The target is the sulfurtransferase complex subunit TusB, from a Gammaproteobacteria bacterium.

Target sequence: MVAVLHVVANPRAIASCLRARASGDAILLIGDGVFGVGSVPEEHGLWVLAEDAVERGVGFPADATADYAKFVALVLETDSSVTWS

Starting minibinder sequence: NSKKKKKEEDENLPKPSHVIKKSPDGKSITVRGFDKNGNVILEAFIDLNKLDDIENAREEFGPKSDFYYKFLEELKKWAKKRLKEEAKQ

Structure prediction before any mutation:
């Protein structure tokens, strides 16, 4: 299965990301993108870079927790990744 | 002036700033960076078996893109660990 990783660094890009996303795609929120966590349905492969969320005081689901090692893993597990800044 | 912006009714929505493509054999990645007009302003080919390729890309991106700088540092750690484990086998 070909999948895409969507890296979202801008919460304003969540709507565009959700429109572009296919079944099986993953979403990783980083930087200010973590403020968009409440706008992403949980069944859509959601990941949140925990250090960025903690720094910003943003709560997120524990099973969505990612670090930079997970970020690398997601990029290497997909055919392509797209960053929305 | 050819209006590239006329292709979308959602022209105010953010556009991708970077795209990473993994090669079919999984041994390399290509990173492309775009300006606000969609022009390619950065392109790096990284052989994942060559730590120097990863380091050169990291130095090129630098502090200007903190998440790519940290991502590439972590990618280098991953590649170093993988190469070390392959040498044991």
């Amino acid at each position: 299965m070909v999948a895409v990783l969507h890296v979202v660094a801008n919460p304003r890009a969540i709507a565009s990301c959700l429109r572009a996303r296919a079944s099986g795609d993953a979403i990783l929120l980083i930087g200010d993108g973590v403020f968009g966590v409440g706008s992403v349905p949980e069944e859509h492969g959601l990941w949140v870079l925990a250090e960025d969320a903690v720094e910003r005081g943003v709560g997120f689901p524990a099973d969505a927790t990612a670090d930079y090692a997970k970020f690398v893993a997601l990029v290497l597990e997909t055919d392509s990744s797209v960053t929305w800044s | 002036n050819s209006k590239k912006k006329k292709k979308e009714e959602d022209e105010n929505l953010p556009k991708p700033s970077h795209v990473i493509k993994k090669s079919p054999d999984g041994k390399s990645i290509t990173v492309r960076g775009f300006d606000k007009n969609g022009n390619v302003i950065l392109e790096a080919f990284i052989d994942l078996n060559k730590l120097d390729d990863i380091e050169n890309a990291r130095e090129e991106f630098g502090p200007k893109s903190d998440f790519y700088y940290k991502f590439l540092e972590e990618l280098k750690k991953w590649a170093k660990k993988r190469l070390k484990e392959e040498a044991k086998q």

All structures and binding effects described here were computed, not measured.

We began with N37→K, and modeling suggested that the binder retained its affinity. Position 37 lay in a binder loop, where neither asparagine nor lysine made lasting contact with the target. The starting design remained the current lead.

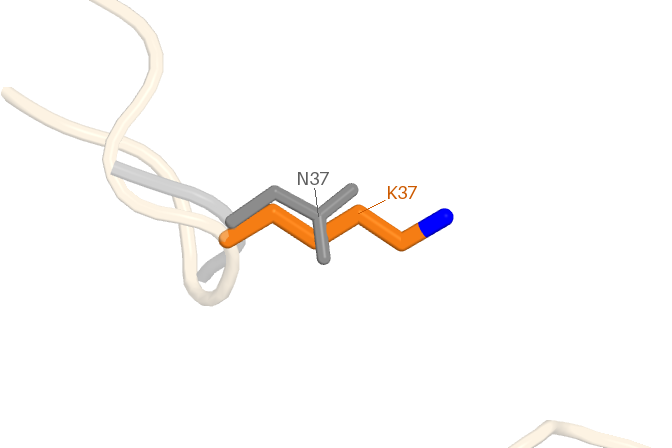
The binder's N37→K, with no target residue near enough to draw; close-ups show old side chains in gray, new ones in orange and target residues in blue. Here and below, any dashes link polar atoms that lie close in one sampled model; some don't hold up in repeat predictions, and the text doesn't count them.

Next came H18→Q with K22→H, both in the binder's first strand, and the pair was predicted to underperform the current lead. Glutamine kept the backbone hydrogen bond to target T83 and added another bond to it, while histidine preserved the lysine's contacts with target L76, T78 and D79. However, binder F67 stopped packing against T83, and binder Y68 lost its hydrogen bond there. Those indirect losses may have outweighed the gain.

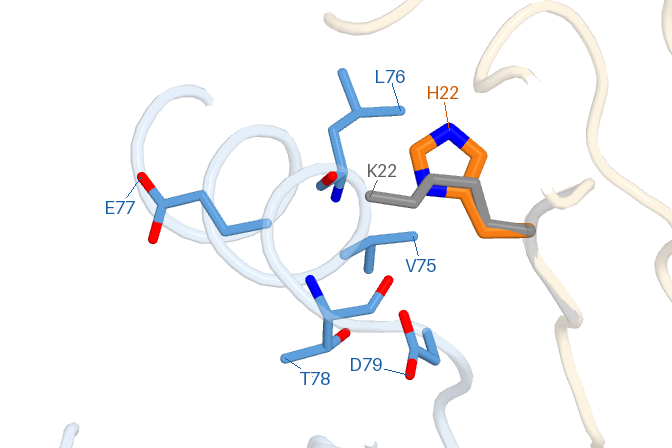
The binder's K22→H beside target L76, T78 and D79.

K22→I with F71→V was predicted to leave a far poorer binder. Isoleucine could not donate the lysine's hydrogen bonds to the backbone of target L76 and T78. In the binder's third helix, valine still touched target Y68 and F71 but no longer reached V72 and V75. Binder F67 and E74 also lost packing, so the damage seemed to spread along the helix.

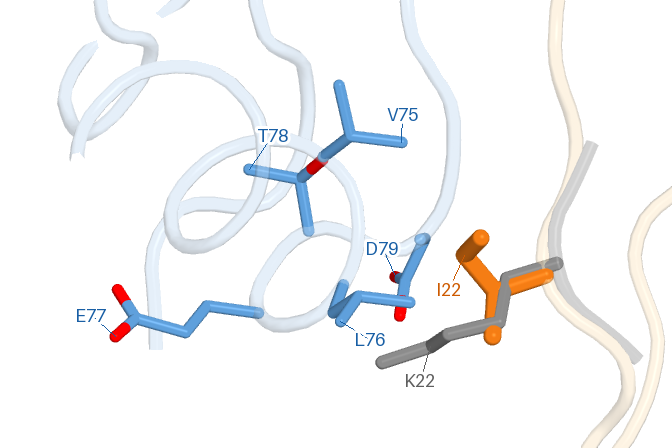
The binder's K22→I beside target L76, T78 and D79.

The K21→A variant engaged the target as strongly as the current lead did, according to the model. Although it sat in the first strand, this lysine only grazed target D79 and S80, as did alanine. Its length and charge apparently added little, and the lead kept K21.

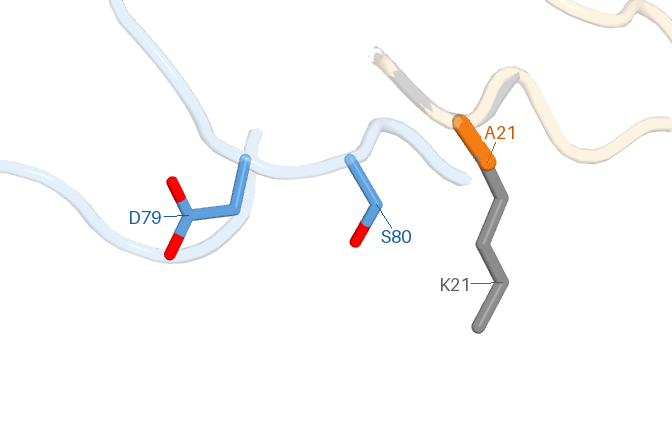
The binder's K21→A near target D79 and S80.

With E74→Y, the modeled complex was likely no different in strength. From the third helix, glutamate had rested against target Y68, A69 and V72, whereas tyrosine touched only Y68. Binder K22 also lost its hydrogen bond to the backbone of target T78. These contacts seemed dispensable, but the ring offered no advantage and was not carried forward.

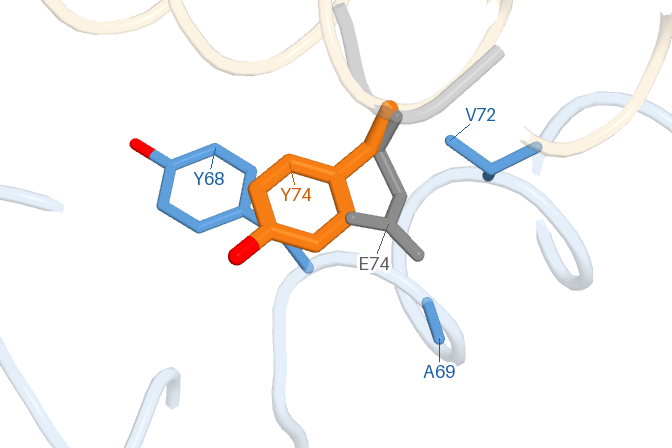
The binder's E74→Y beside target Y68, A69 and V72.

Upon V19→I and L75→Q, modeling suggested that the binder lost a great deal of affinity. In the strand, valine had packed against target V82, which isoleucine merely brushed. In the helix, leucine had covered target V72 and L76, while glutamine scarcely reached V72. Binder I20 also left target V75, though binder F67 picked up target V7. A polar amide was probably a poor match for this hydrophobic surface, but the step could not separate the two substitutions.

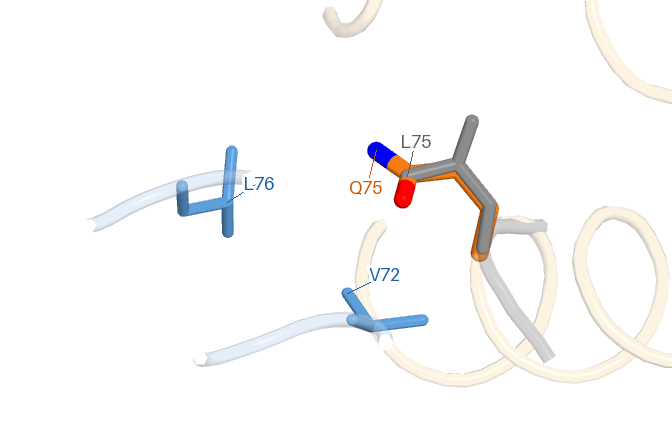
The binder's L75→Q beside target V72 and L76.

We then assessed H18→Y with F67→H, and this binder was predicted to outperform the current lead. Tyrosine kept the strand's backbone bond to target T83 and added packing against that residue. In the third helix, phenylalanine had packed on target I30 and T83. Histidine retained I30 and formed hydrogen bonds to target D52 and the backbone of G31. Its ring nitrogens plausibly satisfied polar groups that phenylalanine could not. Both substitutions were carried into the new lead.

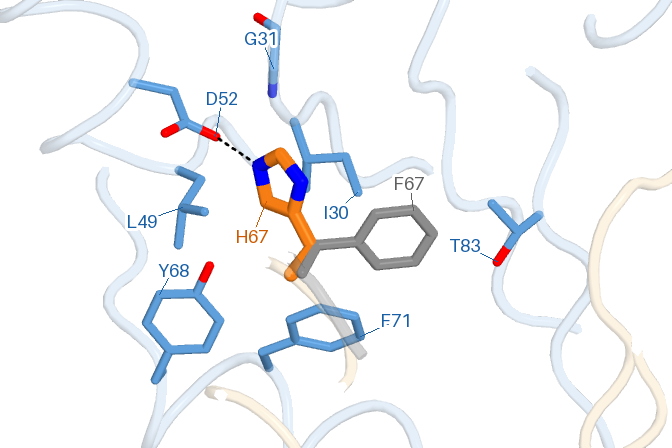
The binder's F67→H among target I30, G31, D52 and T83.

Against that lead, F71→A was predicted to give a poorer binder. The phenylalanine had spanned F71, V72 and V75 on a target helix, whereas alanine touched only target Y68 and F71. Binder W78 lost its contact with target V72 as well. As with the earlier valine, a small side chain seemed unable to cover this hydrophobic patch.

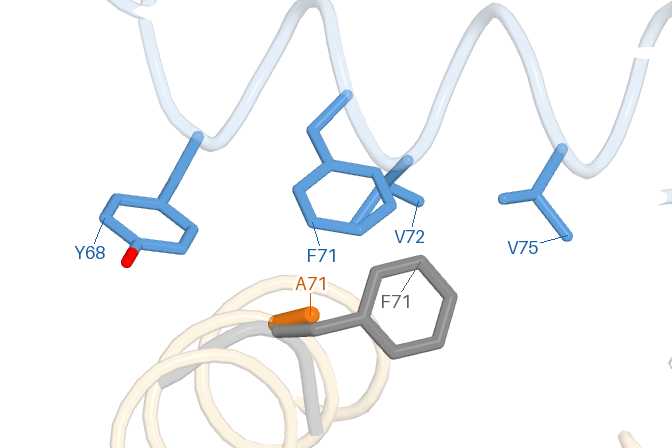
The binder's F71→A facing target Y68, F71, V72 and V75.

The variant bearing S17→E and Y18→N engaged the target less strongly in the prediction. Both strand positions kept their backbone pairing with target T83. Glutamate still bonded to target S85 and now packed against it, but lacked the serine's additional hydrogen bond to the T83 backbone. Asparagine gave up the tyrosine's packing on T83. Either loss could have mattered.

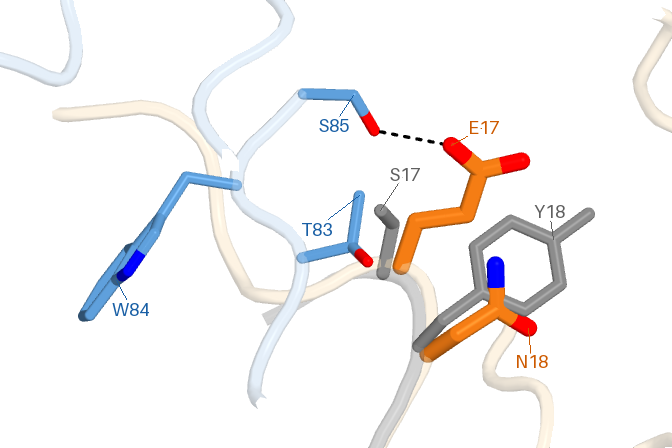
The binder's S17→E and Y18→N along target T83, W84 and S85.

With Y18→Q alone, the predicted complex was likely looser than with the current lead. The backbone bond to target T83 survived, but the ring's packing disappeared. Binder Y68 also lost its hydrogen bond to T83, as it had in the earlier variant with glutamine at 18. This suggested that the tyrosine at 18 both covered T83 and accommodated the neighboring bond.

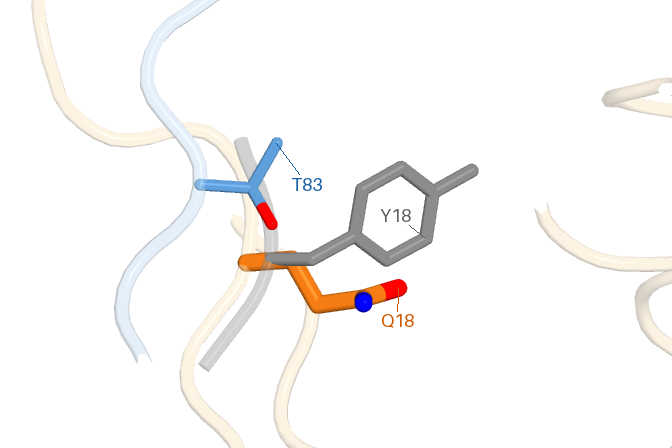
The binder's Y18→Q beside target T83.

Modeling suggested that, upon H67→Y and L75→I, the binder lost affinity. Tyrosine packed against target I30 and G31 but made neither of the histidine's hydrogen bonds. Farther along the helix, isoleucine held target V72 and let go of L76. It was as hydrophobic as leucine, so that missing contact probably reflected its branching close to the backbone.

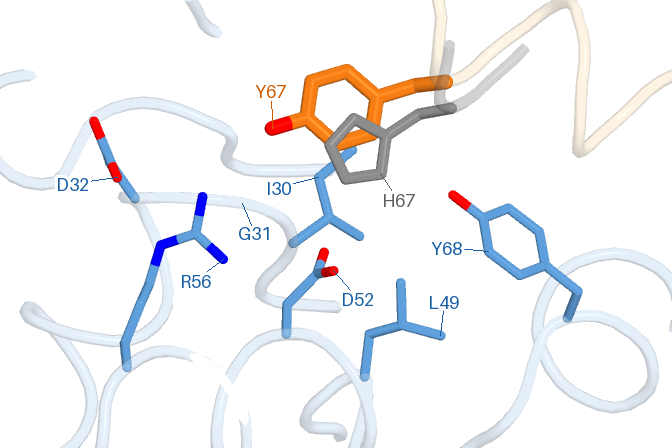
The binder's H67→Y near target I30, G31 and D52.

When we assessed K76→Y, the binder was predicted to perform like the current lead. Although position 76 adjoined L75 in the binder's third helix, neither side chain there held a contact with the target. The lysine stayed.

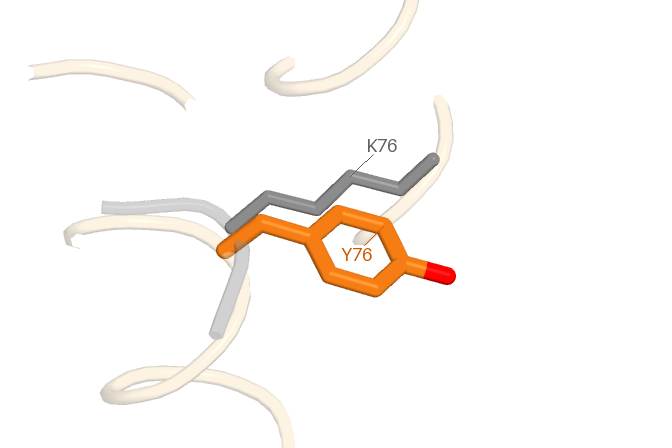
The binder's K76→Y, with no target residue near enough to draw.

L75→W with W78→I was predicted to leave a much poorer binder. Both original helix residues had packed on target V72 and L76. The new tryptophan kept those contacts and reached target V75, while the isoleucine retained only V72. Meanwhile, binder I20 lost its packing on target V75. Moving the large ring may have crowded the strand while leaving a gap at 78.

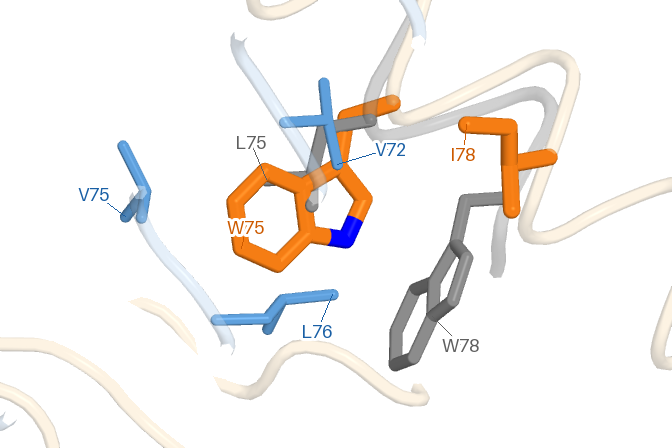
The binder's L75→W and W78→I facing target V72, V75 and L76.

The variant with I20→F and Y68→S engaged the target less strongly than the current lead did, by computation. Phenylalanine preserved the strand's backbone bond to target S81 but lost the isoleucine's packing on target V75. In the helix, binder Y68 had both packed against and bonded to target T83, whereas serine made no lasting contact. New packing between binder H67 and target D52 apparently did not compensate.

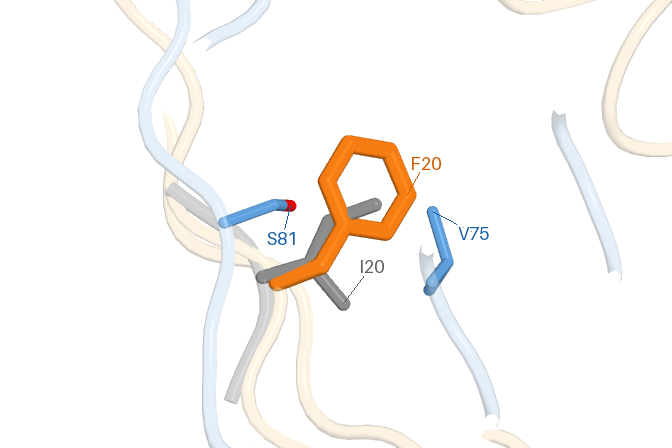
The binder's I20→F beside target V75 and S81.

The modeled complex bearing K22→M was likely neither tighter nor looser. Methionine dropped the hydrogen bonds to the backbone of target L76 and T78, but kept the L76 packing and the backbone bond to D79, and added packing on D79. The lysine's charged tip thus seemed replaceable. That hinted that the earlier large loss with K22→I and F71→V owed more to the valine, although isoleucine was never tested alone here. The lead kept K22.

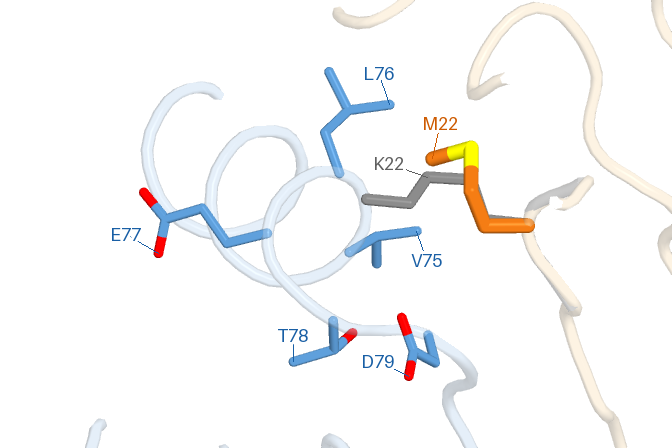
The binder's K22→M beside target L76, T78 and D79.

Upon F71→Y and L75→V, modeling suggested a large loss of affinity. Tyrosine kept target F71 and V72 but traded target V75 for Y68, and the shorter valine no longer reached target L76. Binder Y68 also lost its hydrogen bond to target T83. An added hydroxyl and a shortened neighbor may together have spoiled the fit between the helices.

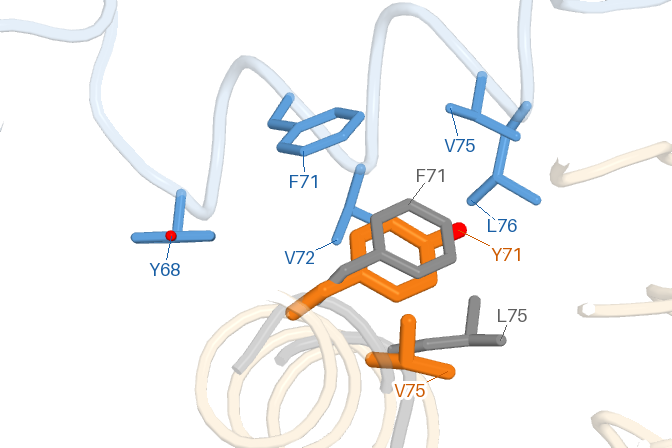
The binder's F71→Y and L75→V facing target Y68, F71, V72, V75 and L76.

We assessed I20→H with K70→T, and the binder was predicted to underperform the current lead. Histidine added a hydrogen bond to target S81 but, like phenylalanine before it, failed to pack on target V75. In the helix, threonine still touched target Y68 but could not replace the lysine's salt bridge with target E51. The new bond seemingly did not repay these losses.

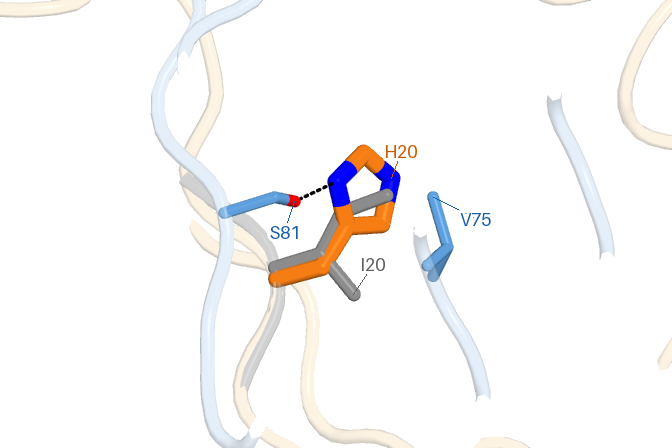
The binder's I20→H beside target V75 and S81.

H67→Y by itself was predicted to leave a poorer binder. Tyrosine again packed on target I30 and G31 without bonding to D52 or the G31 backbone. This substitution was therefore costly even without L75→I, supporting the inference that the site suited a compact ring with well-placed hydrogen-bonding atoms.

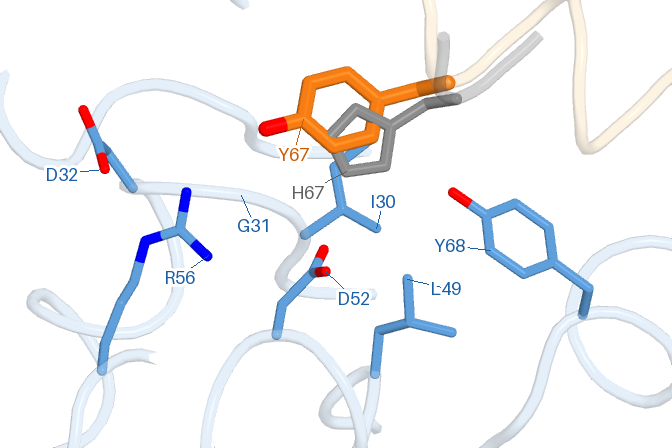
The binder's H67→Y near target I30, G31 and D52.

The L72→F variant engaged the target more strongly than the current lead did, according to the model. Neither residue at this position in the binder's third helix made lasting contact with the target, so the contacts did not explain the gain. The larger ring may have steadied the binder's own fold, but that was conjecture. The substitution was carried forward.

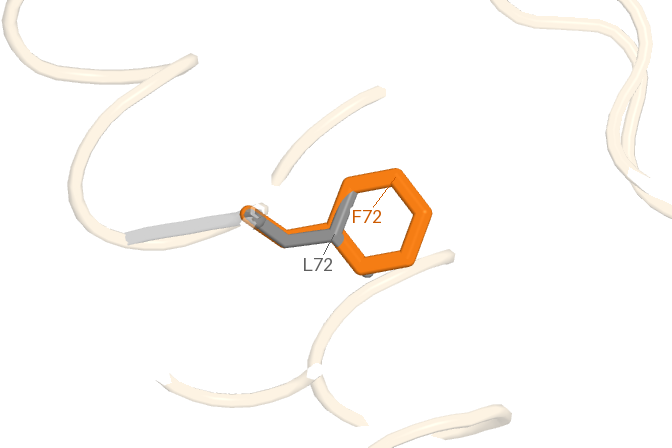
The binder's L72→F, with no target residue near enough to draw.

The best design overall thus carried H18→Y, F67→H and L72→F. It was predicted to bind far better than the starting design, with a confidently modeled interface.

Final sequence: NSKKKKKEEDENLPKPSYVIKKSPDGKSITVRGFDKNGNVILEAFIDLNKLDDIENAREEFGPKSDHYYKFFEELKKWAKKRLKEEAKQ

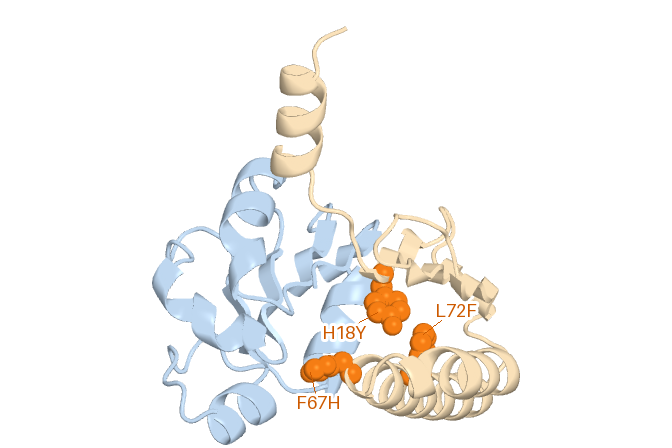
The final complex, with the target in pale blue, the binder in pale orange and the side chains that differ from the start as orange spheres.

So what did this target want? The predictions favored a binder strand, positions 17 to 22, paired through its backbone with target D79, S81 and T83. Along it, the preferred design had serine at 17 for hydrogen bonds, tyrosine at 18 to cover T83, valine at 19 against target V82 and isoleucine at 20 against target V75. Position 22 accepted lysine or methionine, both long and flexible.

Beside that strand, the predictions favored a helix with polar contacts at one end: histidine at 67 for target G31 and D52, tyrosine at 68 for T83 and lysine at 70 for E51. Farther along, binder F71, L75 and W78 covered the hydrophobic patch around target V72, V75 and L76, with phenylalanine preferred behind the interface at 72. Binder positions 21, 37, 74 and 76 tolerated the substitutions tried.

The predictions argued against glutamine at 18, tyrosine at 67 and a small side chain at 71. Rings at 20 and any replacement of leucine at 75 also looked best avoided, though these were tested only in pairs. Above all, the predictions favored keeping the hydrophobic patch closely covered and adding hydrogen bonds where they left that packing intact.